The target is a DUF2250 domain-containing protein from Thermodesulfobacterium.

Target sequence: MSKTSLPWEKLDHKDWEILKDLYKDGADCAKFIARRFGWDLKETIEKLKKLEKEKFLKRVKGRFAIIRGKLKHMNHTYYEVTREVKLYFRRSKYSFKRS

Starting antibody Fv, numbered sequentially along each chain: VH: QVQLVESGPALVKPTQTLTLTCSFSGFSLSTKSITVSWIRQPPGKALEWLALIWSNDYKSYSSSLKTRLTISKDTSKSQVVLTMTNMDPVDTATYYCARRLPARHVPTTGLGLWGRGTLVTVSS VL: QPVLTQPPSASGTPGQRVTISCSGSSSNIDDYVVSWYQQVPGTAPKLLIYGNDERPSGVPDRFSGSKSATSASLAISGLQSEDEADYYCAAAPFPPEGFVVFGGGTKLTVL

A model of the two together, with the target as the first chain:
Amino acid sequence: MSKTSLPWEKLDHKDWEILKDLYKDGADCAKFIARRFGWDLKETIEKLKKLEKEKFLKRVKGRFAIIRGKLKHMNHTYYEVTREVKLYFRRSKYSFKRS
Amino acid sequence: QVQLVESGPALVKPTQTLTLTCSFSGFSLSTKSITVSWIRQPPGKALEWLALIWSNDYKSYSSSLKTRLTISKDTSKSQVVLTMTNMDPVDTATYYCARRLPARHVPTTGLGLWGRGTLVTVSS
Amino acid sequence: QPVLTQPPSASGTPGQRVTISCSGSSSNIDDYVVSWYQQVPGTAPKLLIYGNDERPSGVPDRFSGSKSATSASLAISGLQSEDEADYYCAAAPFPPEGFVVFGGGTKLTVL
Repeated sequence: MSKTSLPWEKLDHKDWEILKDLYKDGADCAKFIARRFGWDLKETIEKLKKLEKEKFLKRVKGRFAIIRGKLKHMNHTYYEVTREVKLYFRRSKYSFKRS
Repeated sequence: QVQLVESGPALVKPTQTLTLTCSFSGFSLSTKSITVSWIRQPPGKALEWLALIWSNDYKSYSSSLKTRLTISKDTSKSQVVLTMTNMDPVDTATYYCARRLPARHVPTTGLGLWGRGTLVTVSS
Repeated sequence: QPVLTQPPSASGTPGQRVTISCSGSSSNIDDYVVSWYQQVPGTAPKLLIYGNDERPSGVPDRFSGSKSATSASLAISGLQSEDEADYYCAAAPFPPEGFVVFGGGTKLTVL
């Protein structure tokens, strides 16, 4: 039985920016993603929910989590890339370098 | 059948503005993930990327040509349009439009579907 | 953005394996995705390799690609007369790409 591939071909440019950002620097919430990119917060929330529904992202669970190197009480919904997304970037031999 | 066809003038005078149209069939820009690029090739020379547009209107341009280029789309007409100002004889080339391959298991910027190209000659 | 250097020509005889290189002579191509195109004179380019090493449907498996931090390579095994063409590498960042660059092209002659 073949594994169903994620719908990579349906991602728009903002979806890709979210995946690259979260892959590179770790989990974050809609508020900080929207602030970092200068995007509308409502649109960012809807994109993260869509990416979660389509299994590109998953929610970080627990009362506390390490978010971008800081321990945080989970007062926002934080998303991280799924294992399938991590494998996708690794399979393409994408390596992050800071500018 | 999925197809792209370039159209525009075969001859342009120096300083004029070139307008090229990429007409396509078998797919729609109503899907937000579609990307179309323009590429040119002077006779006997290498390929040169000019610009791209996403179906949700995100755009990128060649850094060396960006002040001369405008890319746009018309979803209802199934067209992508490139405008290039201040044409010069060195801009004589075959101009192609191409669509990104929809990759399912790796990211791609690969151009999987090309038009046949249209030769634009810039001459006084 | 990278500058991609290809040898201007390459040659081989039928049945041989030929390799065409694509180097980032002024920068790393580590963060870029490489594709390869075949162009028979008088025709539009055709995608041979995307995602550094993947073949689109309909491309024979005798075409293969690889990438390192500073260079990429196209290999053609079992060389055939119809492989005589121009070959271009291209590099771009992951989508949404702000640029695409092509190499200067390699003319492959089949002897």

All structures and binding outcomes here are computed predictions, not laboratory measurements.

## Trial 1

Changing heavy-chain P to D at position 107 (CDR-H3) and light-chain F to E at position 94 (CDR-L3) makes predicted binding far weaker. In the parent sequence, P107 rests against target W16, Y88 and S92, while F94 contacts K20, F89, S92 and Y94. The variant has no reliable pose. Carboxylates probably suit this aromatic surface poorly, though either change could be responsible.

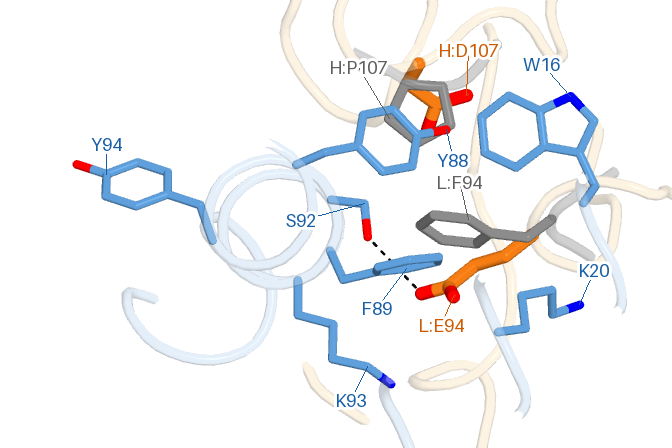
Heavy-chain P107 to D and light-chain F94 to E near target W16, Y88 and F89, with old side chains gray, new ones orange and target residues blue. Only one of the repeated predictions is pictured each time, with dashes for its possible hydrogen bonds; a bond that most other predictions lack is treated as absent in the text.

## Trial 2

Light-chain N to Y at position 28 (CDR-L1) leaves predicted binding about the same. The asparagine only grazes target K97, and the tyrosine finds no lasting partner. The parent sequence stays.

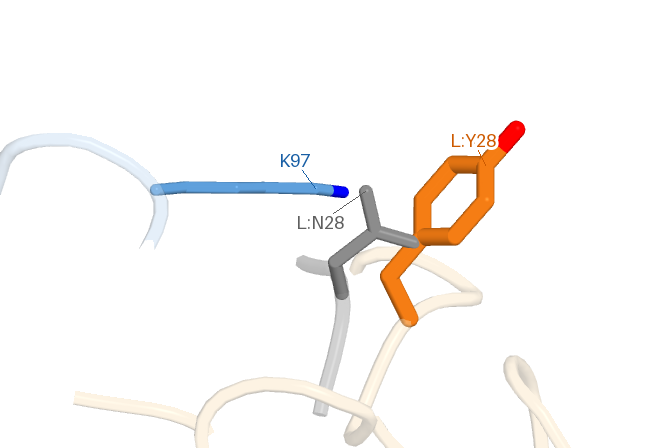
Light-chain N28 to Y beside target K97.

## Trial 3

With heavy-chain N to D at position 56 (CDR-H2), the modelled interface improves. The asparagine hydrogen-bonds to target D12 and H13; the aspartate packs against both and bonds to the backbone of H13 and K14. These residues begin a helix, where exposed backbone NH groups suit a carboxylate, plausibly outweighing repulsion from D12. This variant becomes the parent sequence.

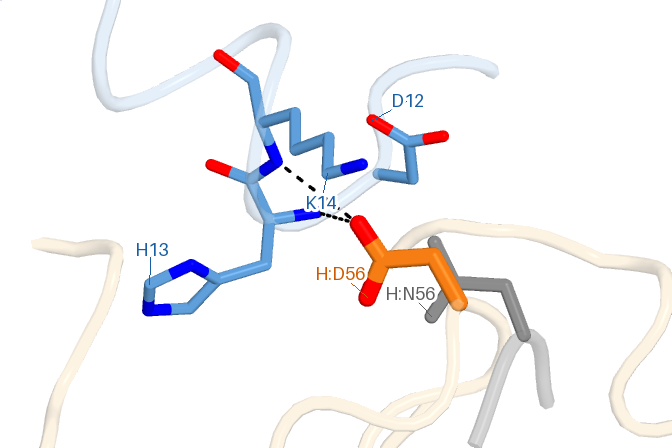
Heavy-chain N56 to D beside target D12, H13 and K14.

## Trial 4

Heavy-chain Y to R at position 58 (CDR-H2), together with light-chain P to K at position 96 (CDR-L3), is predicted to destabilize the complex greatly. Both original rings lie against target H13, and P96 also touches W16 and E17. No dependable pose remains. Long, charged side chains may fit poorly here, but the two effects cannot be separated.

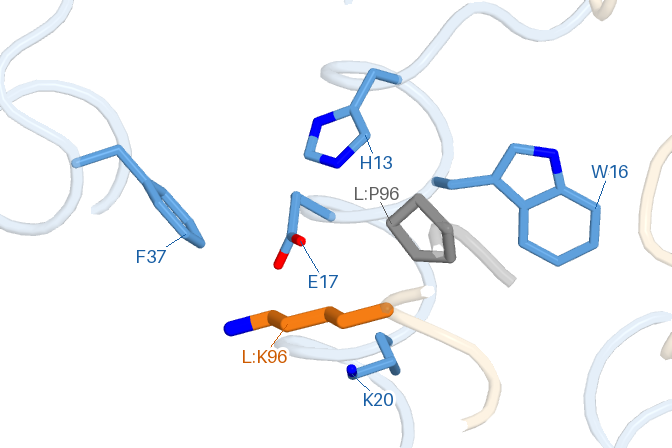
Light-chain P96 to K, laid onto the earlier pose, near target H13, W16 and E17.

## Trial 5

A variant with heavy-chain W to F at position 54 (CDR-H2) and light-chain D to S at position 53 (CDR-L2) underperforms in silico. W54 spans target D12, H13 and W16, whereas the smaller phenylalanine keeps only H13. Light-chain D53 has no persistent contact in the parent sequence, and serine just brushes target S95. Lost tryptophan packing is the likelier cause, though it is not tested alone.

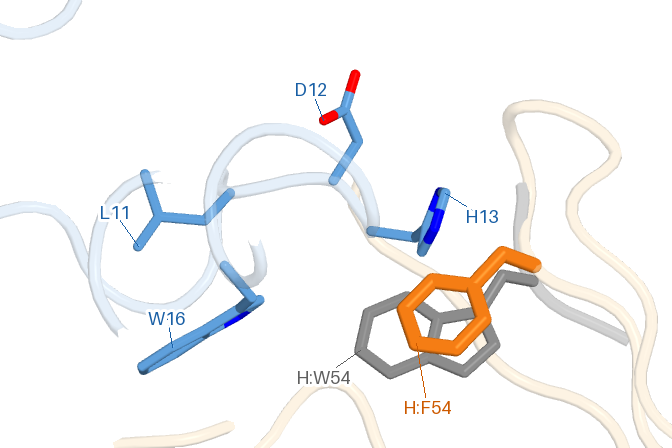
Heavy-chain W54 to F near target D12, H13 and W16.

## Trial 6

Heavy-chain K to G at position 32 (CDR-H1) is expected to enhance affinity greatly. The lysine lies along target K10, L11 and D12, close to the like charge of K50. Glycine makes only faint contact, and neighbouring heavy-chain S33 gains a hydrogen bond to the backbone of target L11. Removing a positive charge from among target lysines probably helps the loop settle. The change joins the parent sequence.

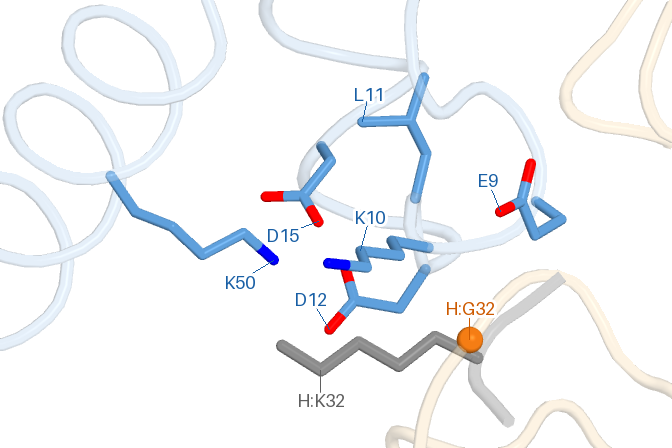
Heavy-chain K32 to G near target K10, L11, D12 and K50.

## Trial 7

Heavy-chain A to V at position 103 and R to K at position 104, both in CDR-H3, have little effect on the modelled interface. Valine adds packing against target W8, where alanine has no steady contact. The arginine skims target S5, L6, W8 and E9, and lysine similarly skims W8 and Y88. Neither change is kept.

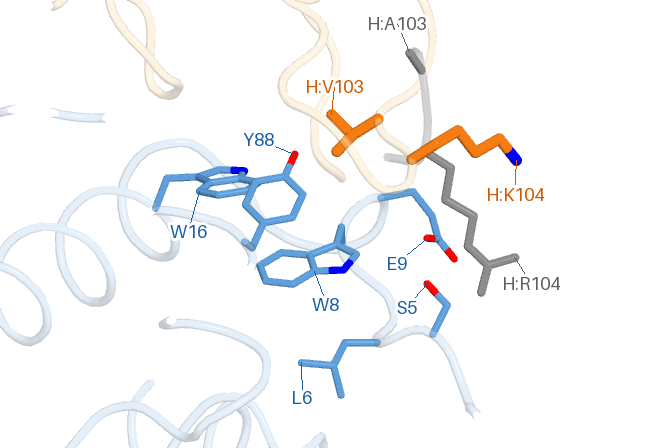
Heavy-chain A103 to V and R104 to K near target W8, E9 and Y88.

## Trial 8

After heavy-chain S to L at position 33 (CDR-H1), the modelled interface deteriorates sharply. The serine hydrogen-bonds to target W16 and the backbone of W8 and L11, while its own backbone pairs with E9 and L11. Leucine holds none of these contacts. It lacks the hydroxyl and is probably too bulky to approach so closely.

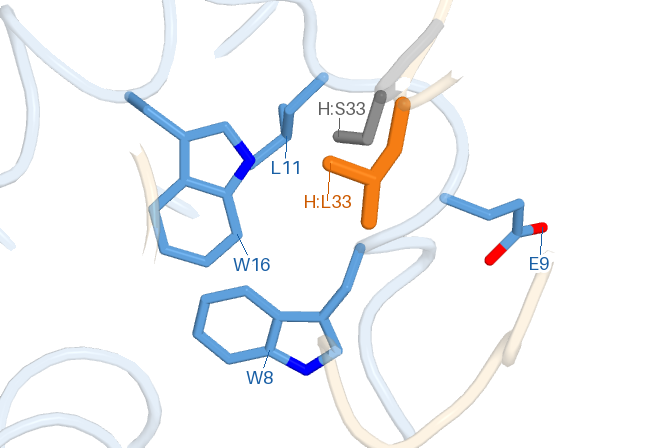
Heavy-chain S33 to L near target W8, E9, L11 and W16.

## Trial 9

Combining heavy-chain P to L at position 102 and V to K at position 106, both in CDR-H3, makes predicted binding stronger. Position 102 has no stable contact before or after. V106 also has none, and lysine only brushes target L6, W8 and E9. However, heavy-chain H105 now packs against target S5, L6 and P7, suggesting that the loop has resettled. Neither change can be credited alone, and both enter the parent sequence.

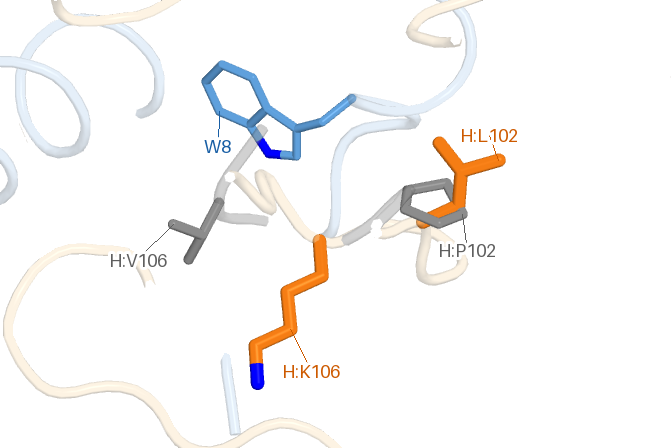
Heavy-chain P102 to L and V106 to K near target W8, with the old binder laid onto the new pose.

## Trial 10

Light-chain N to F at position 52 (CDR-L2) performs much like the parent sequence in silico. A hydrogen bond to the backbone of target S92 gives way to a glancing contact with Y94, so that bond appears dispensable. The change is not adopted.

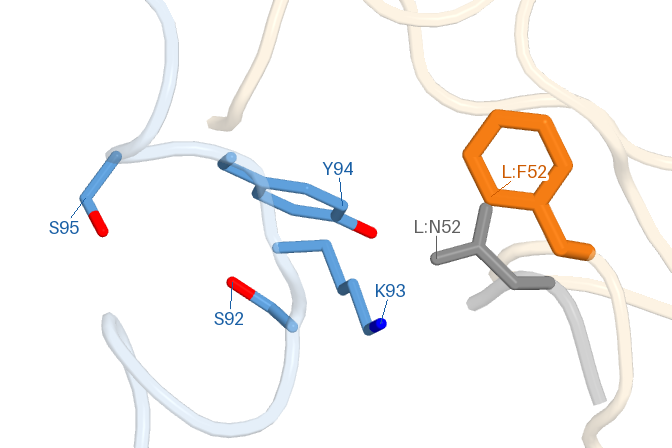
Light-chain N52 to F near target S92 and Y94.

## Trial 11

Expected affinity holds steady with heavy-chain H to N at position 105 (CDR-H3). Asparagine loses the histidine's hydrogen bonds to target S5 and its packing on P7, but still contacts S5 and L6 and keeps a backbone bond to E9. The ring itself seems unnecessary, although H105 stays.

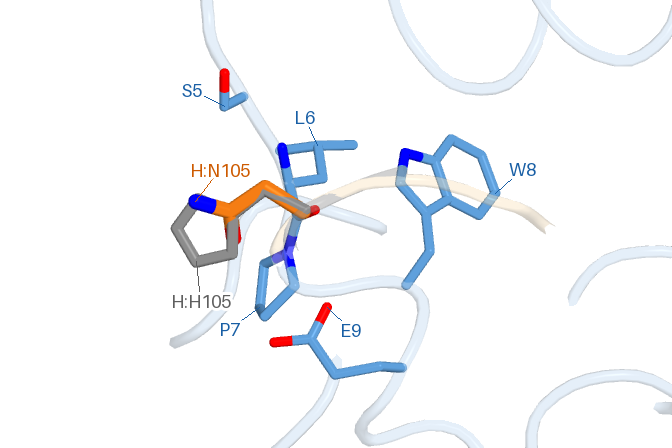
Heavy-chain H105 to N along target S5, L6, P7 and E9.

## Trial 12

Heavy-chain S to I at position 33 with Y to F at position 58 is expected to reduce affinity. Isoleucine packs against target E9, K10 and L11 but forfeits the serine's hydrogen bonds. Phenylalanine touches target H13 just as tyrosine does. Given the leucine result, position 33 is the likelier cause.

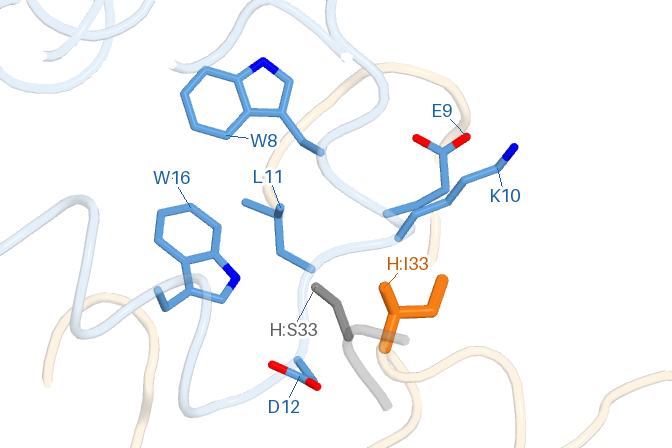
Heavy-chain S33 to I near target E9, K10 and L11.

## Trial 13

Pairing heavy-chain G to F at position 32 with light-chain D to R at position 31 (CDR-L1) leaves predicted binding roughly level. Phenylalanine packs on target E9, which glycine only grazes, and arginine trades the aspartate's salt bridge with target K93 for contact with K97. The pose shifts and heavy-chain S33 loses some bonds; the contacts do not explain the even result. The parent sequence is retained.

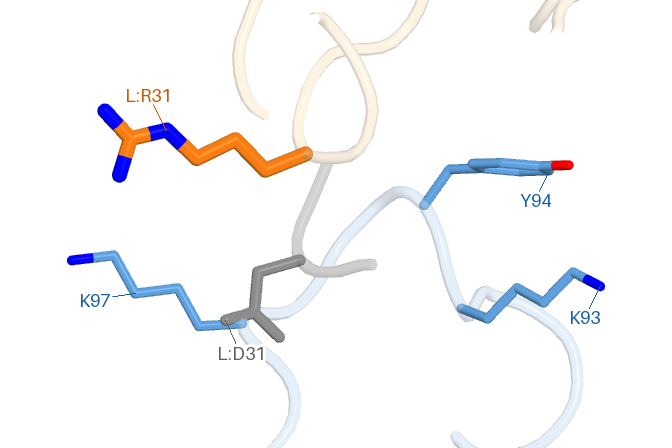
Light-chain D31 to R near target K93 and K97.

## Trial 14

Heavy-chain D to L at position 56 is predicted to destabilize the complex severely. Leucine still touches target D12 but cannot hydrogen-bond to the backbone of H13 and K14, and heavy-chain S33 loses several bonds too. The computed order of aspartate, asparagine, then leucine suggests that polar bonding matters more here than avoiding D12's charge.

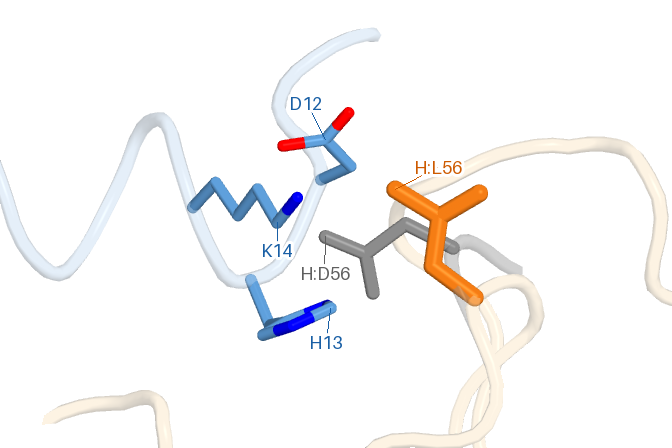
Heavy-chain D56 to L beside target D12, H13 and K14.

## Trial 15

The modelled interface is essentially unchanged by heavy-chain G to S at position 32. Serine loses glycine's faint contacts with target E9 through D12, while heavy-chain H105 gains contact with target T4. The earlier gain at position 32 therefore probably comes from removing lysine rather than from glycine itself. The parent sequence stands.

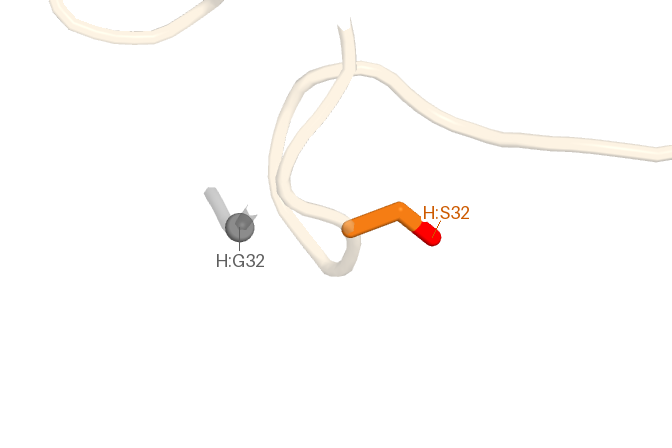
Heavy-chain G32 to S, with the old binder laid onto the new pose and no target residue near enough to draw.

## What the predictions favor

The best design comes from trial 9 and carries heavy-chain G32, D56, L102 and K106. It far outperforms the starting design in silico, with a confidently modelled interface.

Final sequence: VH: QVQLVESGPALVKPTQTLTLTCSFSGFSLSTGSITVSWIRQPPGKALEWLALIWSDDYKSYSSSLKTRLTISKDTSKSQVVLTMTNMDPVDTATYYCARRLLARHKPTTGLGLWGRGTLVTVSS VL: QPVLTQPPSASGTPGQRVTISCSGSSSNIDDYVVSWYQQVPGTAPKLLIYGNDERPSGVPDRFSGSKSATSASLAISGLQSEDEADYYCAAAPFPPEGFVVFGGGTKLTVL

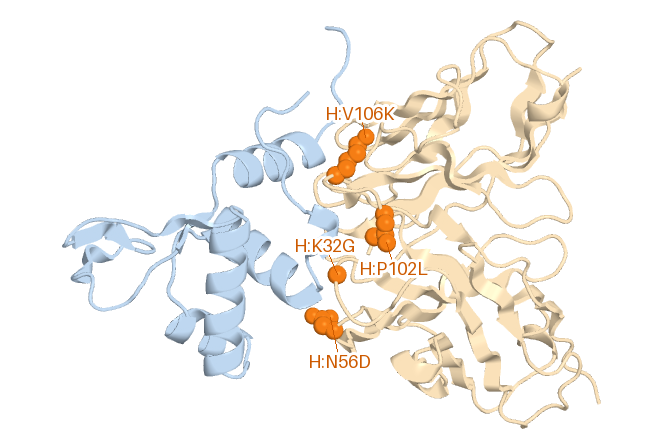
The final complex, with the target pale blue, the binder pale orange and side chains that differ from the start as orange spheres.

The predictions favor a small hydroxyl side chain at heavy-chain position 33, bonding to the target backbone around W8 to L11, and aspartate at heavy-chain position 56, meeting the helix that starts at target H13. Hydrophobic replacements fare poorly at both. Heavy-chain position 32 tolerates several uncharged residues, but lysine there, near target K50, is best avoided.

Evidence from paired changes supports keeping heavy-chain L102 and K106 together, and retaining ring-shaped side chains at heavy-chain W54, Y58 and P107 and light-chain F94 and P96. These rings cover target H13, W16, Y88 and their neighbours, and introducing charges among them is disfavored. Light-chain positions 28 and 52 and heavy-chain positions 103 to 105 appear more forgiving, with no predicted gain from the changes tried.